Shaping a minibinder for an Hsp90 activator homologue

The starting design is a 76-residue minibinder that lays a strand and a helix against its target, the Activator of Hsp90 ATPase homologue 1/2-like C-terminal domain-containing protein from Rheinheimera.

Target sequence: MVDSVLVQVRHLFRQPPTQVFDHWLAEHQAGRWMFATPHGRMHHLKLELAPNHQFRVTEQLQGRTWVHTGEYHQIHKPHLLLFSCTTSGTQPGRGEPDMVQMQFQSHPLGCELVLSHQTSGQWAPFRQQLIEGWTHIFAGLMAELNDREYQPGEILN

Starting binder: MREEVLEELERGDYAYRLSYARDDNGKVYIYVFELKKGDPEWRRILMLPLVYKDEEELEELLENLKDNFEEFVRRQ

A model of the two together, with the target as the first chain:
């Protein structure tokens, strides 16, 4: 009997899958720092086109440094990302990692991102907060993508 | 940023703590900590932002989170 919780979040973007996918993975774009924590910052995200793509989010809170890590297991541009991460991200080696799948589906209005997050069943009481956390992250990504489209000085031609 | 403890419960060899904090921008986050008896430090096992529209909704969310936290601890 599997003791796990599946959280699924859908979010509609006005941009096509390729653009949403690229922004999520770009080292110099806001999507990278939105992965883990409210105060987290990606200091070193190493993305290689090999199967073992590791990422790291560093959070500094009250003089302590917290490091959160994960690994991309599948990167199929522009439609699929599969990665693992720790549930809390604060101590390595406790329990099995979470699995997160992101599907960037073509939609008549742009792209529908479908995220599926499988985590330990112990987090079932916080299922709604997990959903809202991902929704918050994607709202930030959406705002970043939409703002870039309306900046006149960046589009010459 | 200052953490406020909402509830603390024990189960077996562990204590669990639910707390929240506001950052300098006014955003609110919840935390769950775990302490194994005999260990010197709490370990943070959950941190999530809270989404709310006003302070009345925030108060209701925090009360609901206490209930969810109690269920979480019972499952440990």
């Amino acid at each position: 009997m599997v003791d796990s919780v599946l959280v699924q979040v859908r979010h509609l973007f006005r941009q096509p899958p390729t653009q949403v996918f690229d922004h999520w993975l770009a080292e110099h774009q806001a999507g990278r720092w939105m992965f883990a924590t409210p105060h987290g910052r990606m200091h070193h995200l190493k993305l290689e086109l090999a199967p073992n793509h590791q990422f790291r989010v560093t959070e500094q809170l009250q003089g302590r440094t917290w490091v959160h890590t994960g690994e991309y297991h599948q990167i199929h541009k522009p439609h699929l990302l599969l990665f693992s991460c720790t549930t809390s991200g604060t101590q390595p080696g406790r329990g099995e990692p979470d699995m997160v799948q992101m599907q960037f589906q073509s939609h008549p209005l742009g792209c529908e991102l479908v995220l599926s997050h499988q985590t330990s069943g112990q987090w079932a009481p916080f299922r709604q907060q997990l959903i809202e956390g991902w929704t918050h992250i994607f709202a930030g990504l959406m705002a970043e993508l939409n703002d870039r489209e309306y900046q006149p000085g960046e589009i010459l031609n | 940023m200052r953490e406020e403890v909402l509830e603390e419960l024990e189960r077996g060899d562990y204590a669990y703590r639910l707390s929240y904090a506001r950052d300098d921008n006014g955003k609110v986050y919840i935390y769950v900590f775990e302490l194994k008896k005999g260990d010197p430090e709490w370990r943070r096992i959950l941190m999530l932002p809270l989404v709310y529209k006003d302070e009345e909704e925030l108060e209701e969310l925090l009360e609901n989170l206490k209930d969810n936290f109690e269920e979480f601890v019972r499952r440990q």

The binder's fourth strand runs from the target's Glu59 and Trp66, past Trp123 and Phe126, to His136. Its helix covers the target's Pro125 and Phe126. All structures and effects here are computed predictions, judged at the interface rather than measured. Each mutant is built on the best design so far, the current lead, and compared with it. Substitutions are always in the binder.

What happens with Arg44 to Phe, Leu65 to Met, Glu71 to Lys and Arg75 to Lys? Arg44 forms a salt bridge with the target's Glu59, Leu65 touches its Phe126 and Gln129, and the other two rest on its Pro125. The combination is predicted to be harmful. Phe44 lies against the target's Trp66 but cannot pair with Glu59, one plausible cost among several changes.

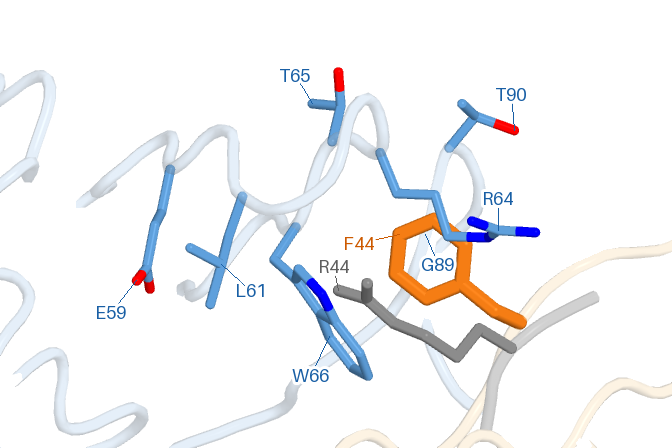
Arg44 to Phe near the target's Glu59 and Trp66, with the old side chain gray, the new one orange and target residues blue. The close-ups each come from a single predicted structure, whose polar contacts are dashed; the text goes by what most predictions agree on, which may be fewer bonds.

What about Phe33 to Tyr, Pro49 to Val, Leu50 to Ala and Leu65 to Ser? Phe33 has no consistent contact, Pro49 and Leu50 only graze the target's helix, and Leu65 meets its Phe126 and Gln129. This mutant is more likely to bind, by the model, and becomes the current lead. Tyr33 reaches the target's Trp66, Val49 settles on its Gly133, and Ser65 hydrogen bonds to its Gln129, as Asn68 now does too. Valine may also suit a strand better than proline, though no substitution can be credited alone.

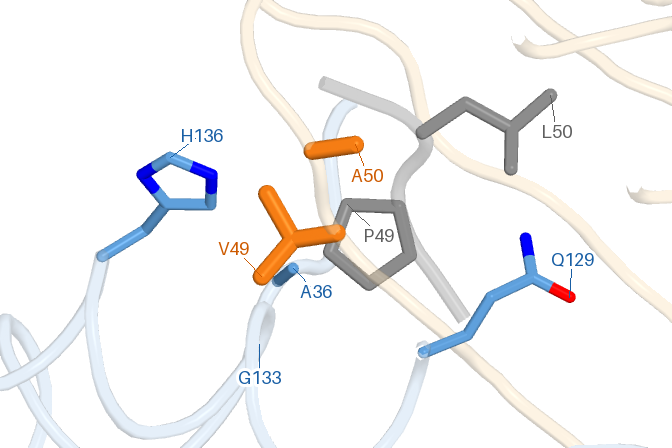
Pro49 to Val and Leu50 to Ala, with the target's Gln129, Gly133 and His136.

How do Arg43 to Lys, Leu46 to Ile, Ala50 to Ile and Asn68 to Arg fare? Arg43 and Ala50 are peripheral, Leu46 sits on the target's Trp123 and Phe126, and Asn68 hydrogen bonds to its Gln129 and Pro125 backbone. They are predicted to be very harmful. No reliable complex emerges, so it is only a guess that arginine is too long for Asn68's place.

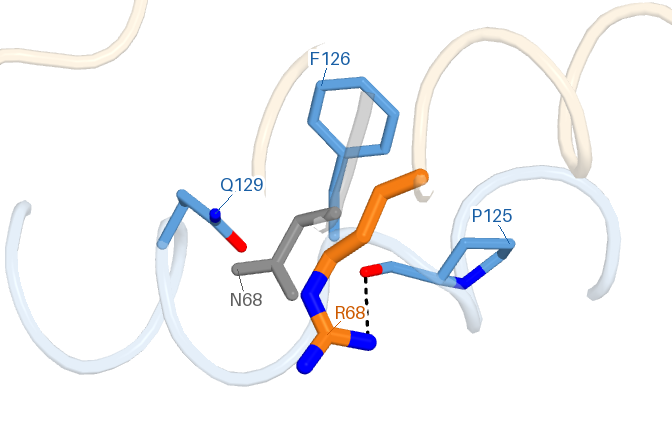
Asn68 to Arg beside the target's Pro125, Phe126 and Gln129.

What comes of Ile30 to Trp, Tyr33 to Arg, Ile45 to Val and Phe72 to Tyr? Ile30 skims the target's Gln129, Tyr33 touches its Trp66, Ile45 its Trp123, and Phe72 nestles among its Gln122, Trp123, Pro125 and Phe126. By the model, binding is far less likely. The binder cannot be placed with confidence, perhaps because several hydrophobic contacts are disturbed together.

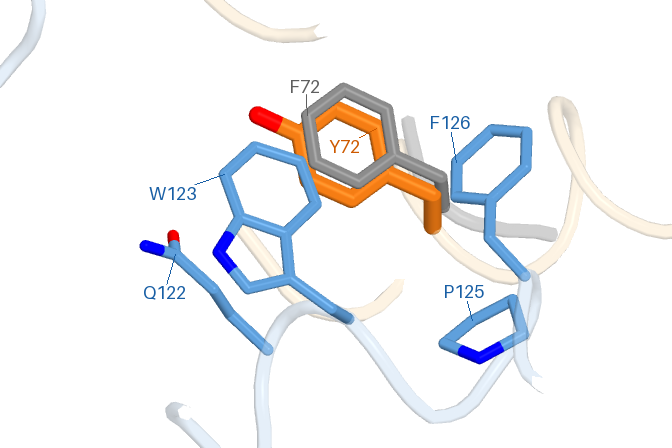
Phe72 to Tyr among the target's Gln122, Trp123, Pro125 and Phe126.

Do Tyr14 to His and Arg43 to Gln matter? Tyr14 makes no lasting contact, and Arg43 brushes the target's Trp66 and Gln91. The pair is predicted to be harmless, and the lead stays. Neither new residue engages the target much, so little seems gained or lost.

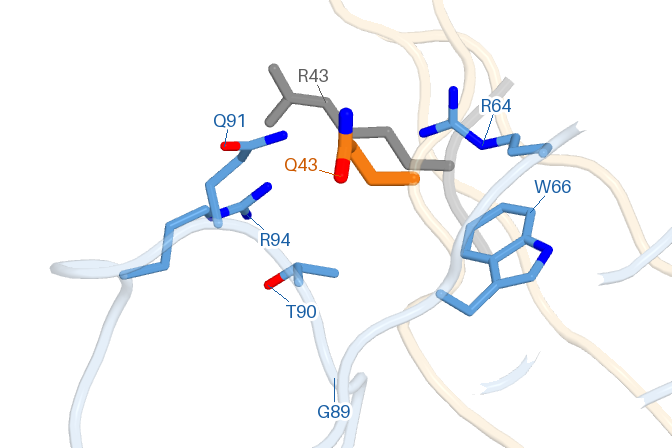
Arg43 to Gln near the target's Trp66, Thr90 and Gln91.

What of Ile45 to Tyr with Asn68 to Trp? Ile45 leans on the target's Trp123, while Asn68 bonds to its Pro125 backbone and Gln129. The predicted effect is severely harmful, with no dependable binding arrangement. Both replacements are much larger and may crowd the target's aromatic patch.

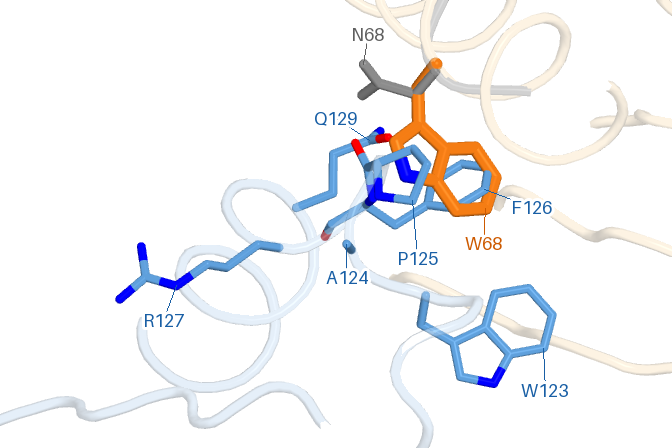
Asn68 to Trp, laid onto the earlier design's pose, near the target's Pro125, Phe126 and Gln129.

How about Arg43 to Gln, Arg44 to Lys, Ala50 to Phe and Val51 to Ile? Arg43 and Ala50 make glancing contacts, Arg44 pairs with the target's Glu59, and Val51 touches its His136. This mutant is less likely to bind, by the model. Lys44 keeps the salt bridge, Gln43 bonds to the target's Thr90, and Phe50 spreads over its helix. However, Asn68 loses its bond to the target's Pro125 backbone, so the added contacts may come at the expense of central fit.

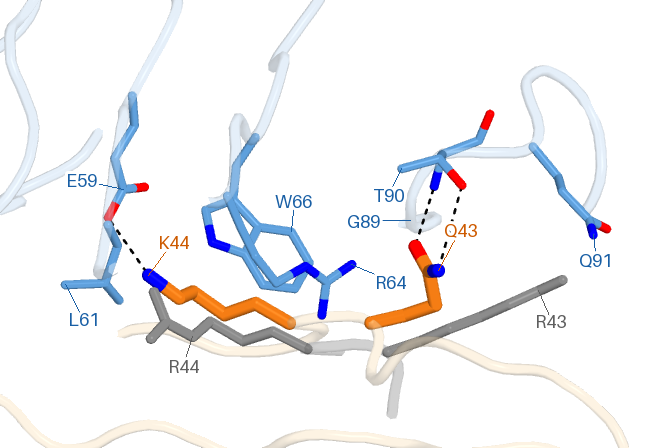
Arg44 to Lys and Arg43 to Gln, with the target's Glu59, Trp66 and Thr90.

What follows from Arg43 to Glu and Arg44 to Leu? The first arginine hardly meets the target, while the second engages its Glu59 and Trp66. Together the substitutions are predicted to be harmful. Glu43 gains a salt bridge to the target's Arg94, but the Glu59 pairing disappears, as does Asn68's bond to the target's backbone. Those losses probably outweigh the gain.

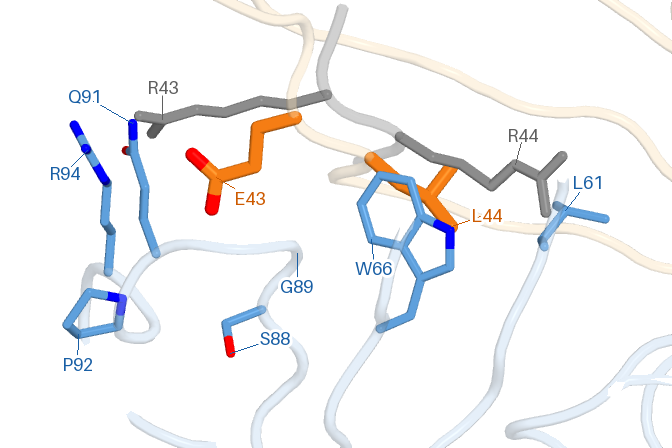
Arg44 to Leu and Arg43 to Glu, with the target's Trp66 and Arg94.

Where do Met1 to Glu, Tyr29 to Leu, Arg75 to Tyr and Gln76 to His take the design? Met1 and Tyr29 touch the target's loop around Pro38, Arg75 rests on its Pro125, and Gln76 grazes its Gln122. Binding becomes less likely, by the model. His76 bonds to the target's Gln122, but contacts with Pro38 and Pro125 thin out, which may account for the decline.

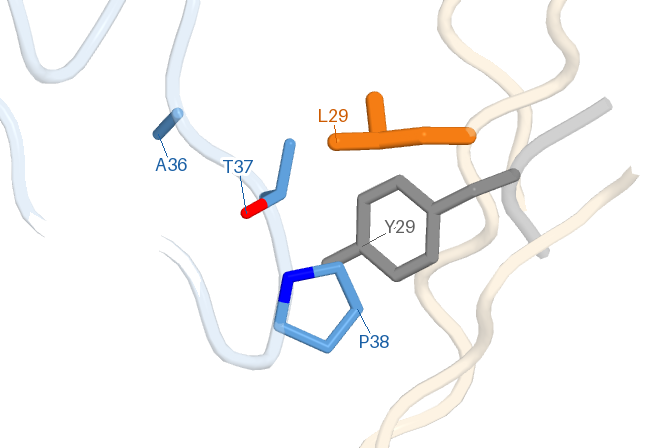
Tyr29 to Leu beside the target's Ala36, Thr37 and Pro38.

What do Tyr31 to Glu, Arg43 to Ser, Ser65 to Val and Phe69 to Pro do? Of the old residues, only Ser65 has a firm contact, its hydrogen bond to the target's Gln129. The set is predicted to be very harmful, leaving no credible complex. Valine cannot make that bond, and proline probably disrupts the binder's helix.

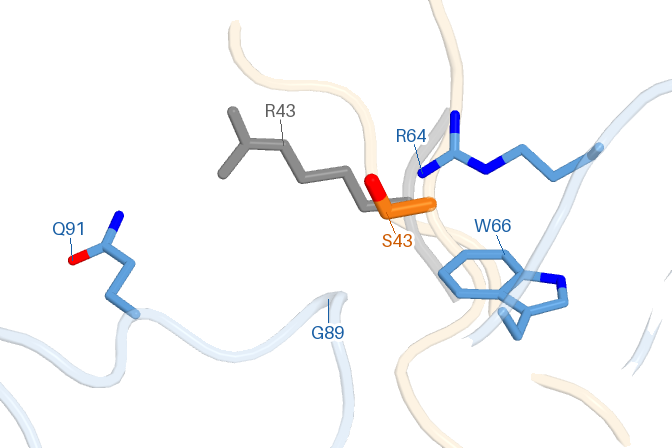
Arg43 to Ser, laid onto the earlier design's pose, near the target's Arg64 and Trp66.

Is anything changed by Ile30 to Val and Ala50 to Gly? The old side chains just reach the target's Gln129 and His136, respectively. The trimming is predicted to be harmless, and the lead is unchanged. Arg44 picks up a backbone bond to the target's Ser88, but the shortened residues apparently had little contact to lose.

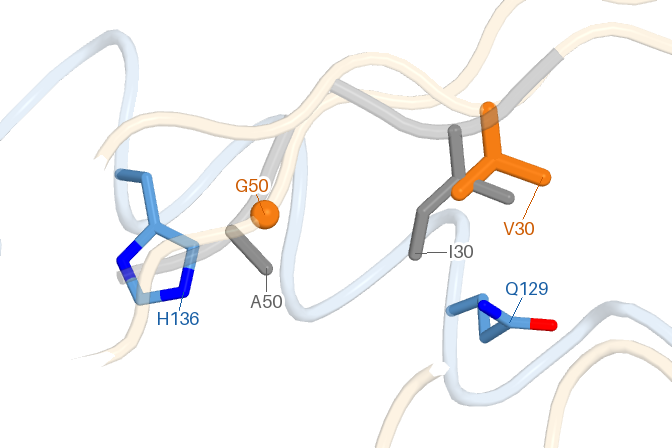
Ala50 to Gly and Ile30 to Val, with the target's Gln129 and His136.

How does Ala21 to Ile with Arg43 to Glu turn out? Ala21 has no regular partner, and Arg43 only skirts the target's Trp66 and Gln91. The pair is predicted to be helpful, and this mutant becomes the current lead. Ile21 reaches the target's Pro38 and Leu61, while Glu43 forms a salt bridge with its Arg64. An acid plausibly suits this arginine-bearing surface, and unlike the earlier Glu43 mutant, this one keeps Arg44. The two substitutions' shares remain unknown.

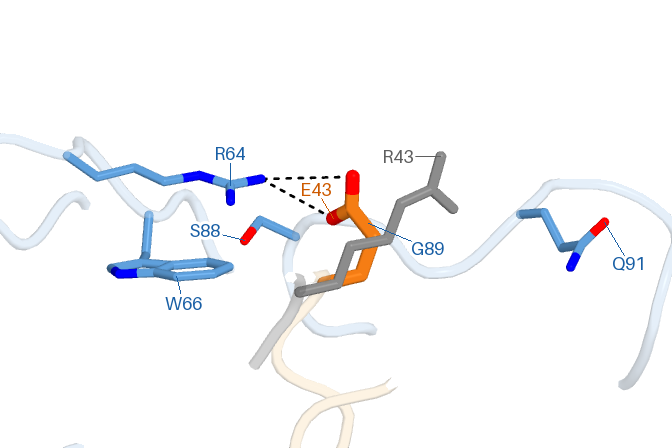
Arg43 to Glu near the target's Arg64 and Gly89.

What happens with Val51 to Gly and Ser65 to Tyr? Val51 lies against the target's His136, and Ser65 bonds to its Gln129. By the model, this mutant is less likely to bind. Tyr65 presses on the target's Phe126 and Gln129, while Glu43's salt bridge and Asn68's bond to the target's backbone vanish. The large ring may nudge the binder out of position.

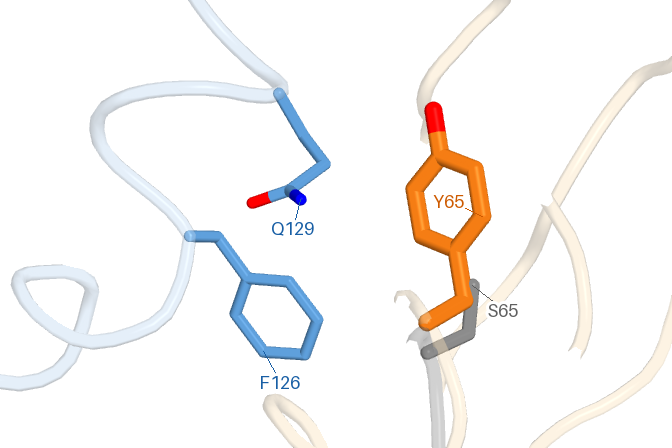
Ser65 to Tyr beside the target's Phe126 and Gln129.

And Asp23 to Arg with Ser65 to Tyr? Asp23 has no stable contact, while Ser65 holds the target's Gln129. This pairing is predicted to be very harmful. Arg23 reaches the target's Pro38, but the same Glu43 and Asn68 interactions go missing, which points to the shared tyrosine. The contacts do not explain the steeper fall.

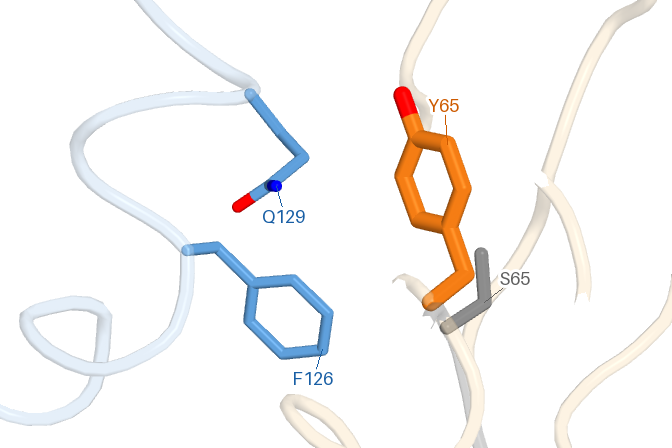
Ser65 to Tyr, with the target's Phe126 and Gln129.

What about Tyr29 to Val, Ile30 to His, Phe72 to Leu and Gln76 to Asp? Tyr29 lines the target's loop from Ala36 to Pro38, Phe72 covers its Trp123, Pro125 and Phe126, and the others are marginal. The model makes binding far less likely and finds no convincing placement. Removing two well-engaged rings is a plausible cause.

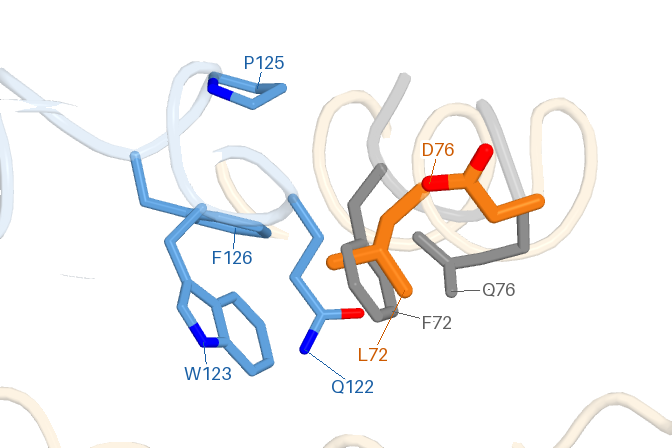
Phe72 to Leu and Gln76 to Asp, near the target's Gln122, Trp123, Pro125 and Phe126.

How do Glu3 to Ile, Tyr29 to His, Glu41 to Gln and Arg75 to Tyr compare? The old residues meet the target's Gln62, Pro38 loop, Arg64 and Pro125, in that order. The changes are predicted to be harmless, and the lead stands. His29 keeps a ring on the target's Pro38, and Gln41 still touches its Arg64 without a salt bridge. These outer contacts seem forgiving.

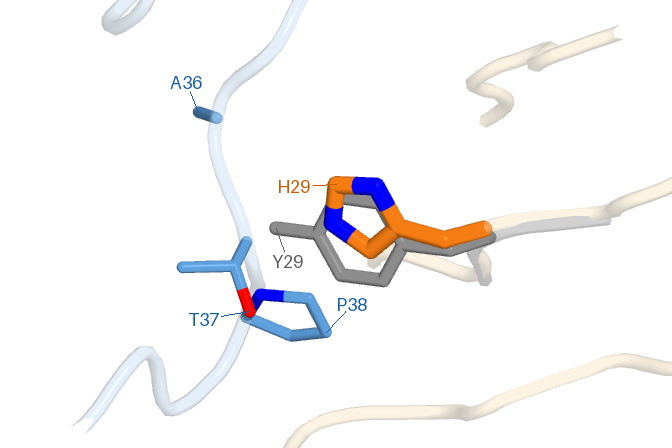
Tyr29 to His beside the target's Ala36, Thr37 and Pro38.

What is the effect of Met47 to Thr and Val51 to Gly? Met47 contacts the target's Phe35 and His68, and Val51 its His136. Binding is about as likely as before, by the model, so the lead is kept. Both contacts largely disappear, suggesting that neither is essential and that Tyr65 caused the earlier decline seen with Gly51.

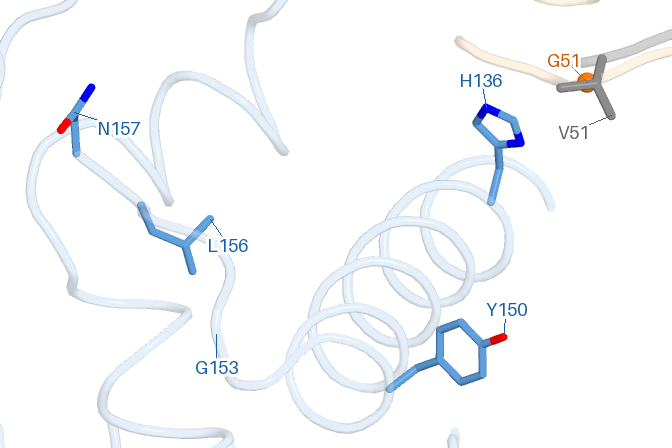
Val51 to Gly near the target's His136.

What do Leu46 to Ile and Ser65 to Asp bring? Leu46 sits on the target's Trp123 and Phe126, and Ser65 bonds to its Gln129. They are predicted to be strongly harmful. Both new residues keep the same partners, so contacts do not explain this. Isoleucine's branching or a partly buried charge could be responsible.

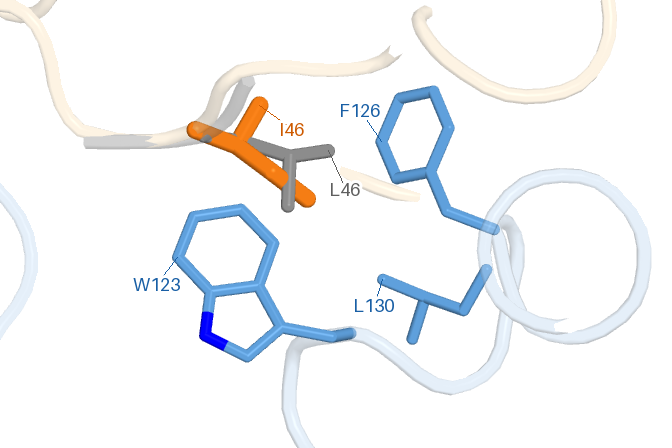
Leu46 to Ile among the target's Trp123, Phe126 and Leu130.

How about Glu3 to Asp, Tyr31 to Asn, Asn64 to Met and Asn68 to Tyr? Glu3 touches the target's Gln62, Tyr31 its Leu61, and Asn64 just reaches its Gln129, while Asn68 bonds to its Gln129 and Pro125 backbone. The mutant is much less likely to bind, by the model. The binder adopts a different pose, with Tyr68 bonding to the target's Gln122 backbone and Met64 against its Phe126. Again, a larger residue at 68 may not fit the original arrangement.

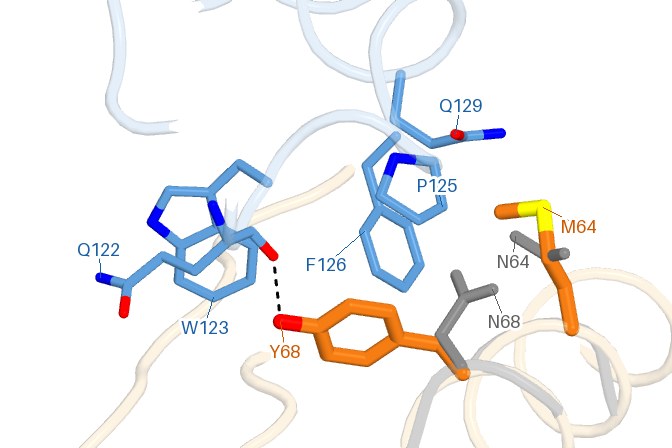
Asn68 to Tyr and Asn64 to Met, with the old binder laid onto the new pose, near the target's Gln122, Pro125 and Phe126.

The best design overall carries Ala21 to Ile, Phe33 to Tyr, Arg43 to Glu, Pro49 to Val, Leu50 to Ala and Leu65 to Ser. By the model, it is far more likely to bind than the starting design, and its interface is confidently predicted.

Final binder: MREEVLEELERGDYAYRLSYIRDDNGKVYIYVYELKKGDPEWERILMLVAVYKDEEELEELLENSKDNFEEFVRRQ

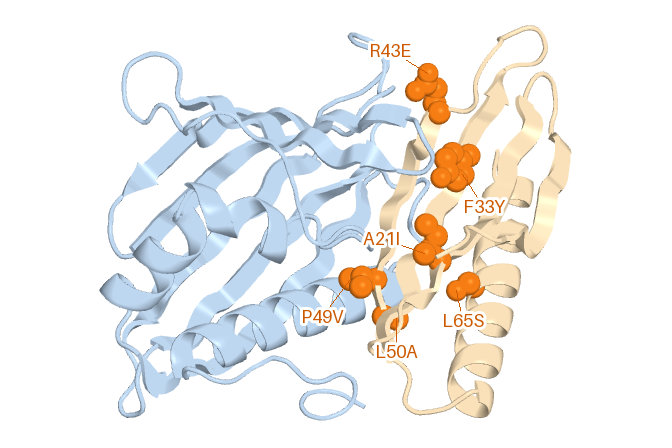
The whole final complex, with the target pale blue, the binder pale orange and side chains that differ from the start as orange spheres.

For this target, the predictions favor a hydrophobic center, with the binder's Ile45, Leu46, Leu48 and Phe72 covering the patch around the target's Trp123, Pro125 and Phe126. Beside it they favor small, neutral hydrogen bonders: Ser65 and Asn68 for the target's Gln129, with Asn68 also holding the Pro125 backbone. Farther along, they favor Arg44 opposite the target's Glu59, Glu43 opposite its Arg64, Tyr33 on its Trp66, Val49 on its Gly133, and Ile21 and a ring at 29 against its Pro38.

Binder positions 47 and 51 appear to tolerate smaller residues. The predictions argue against bulk or charge at 65 and 68, proline within the helix, and replacing Arg44 or the central hydrophobic residues, though these lessons come from substitutions made in groups.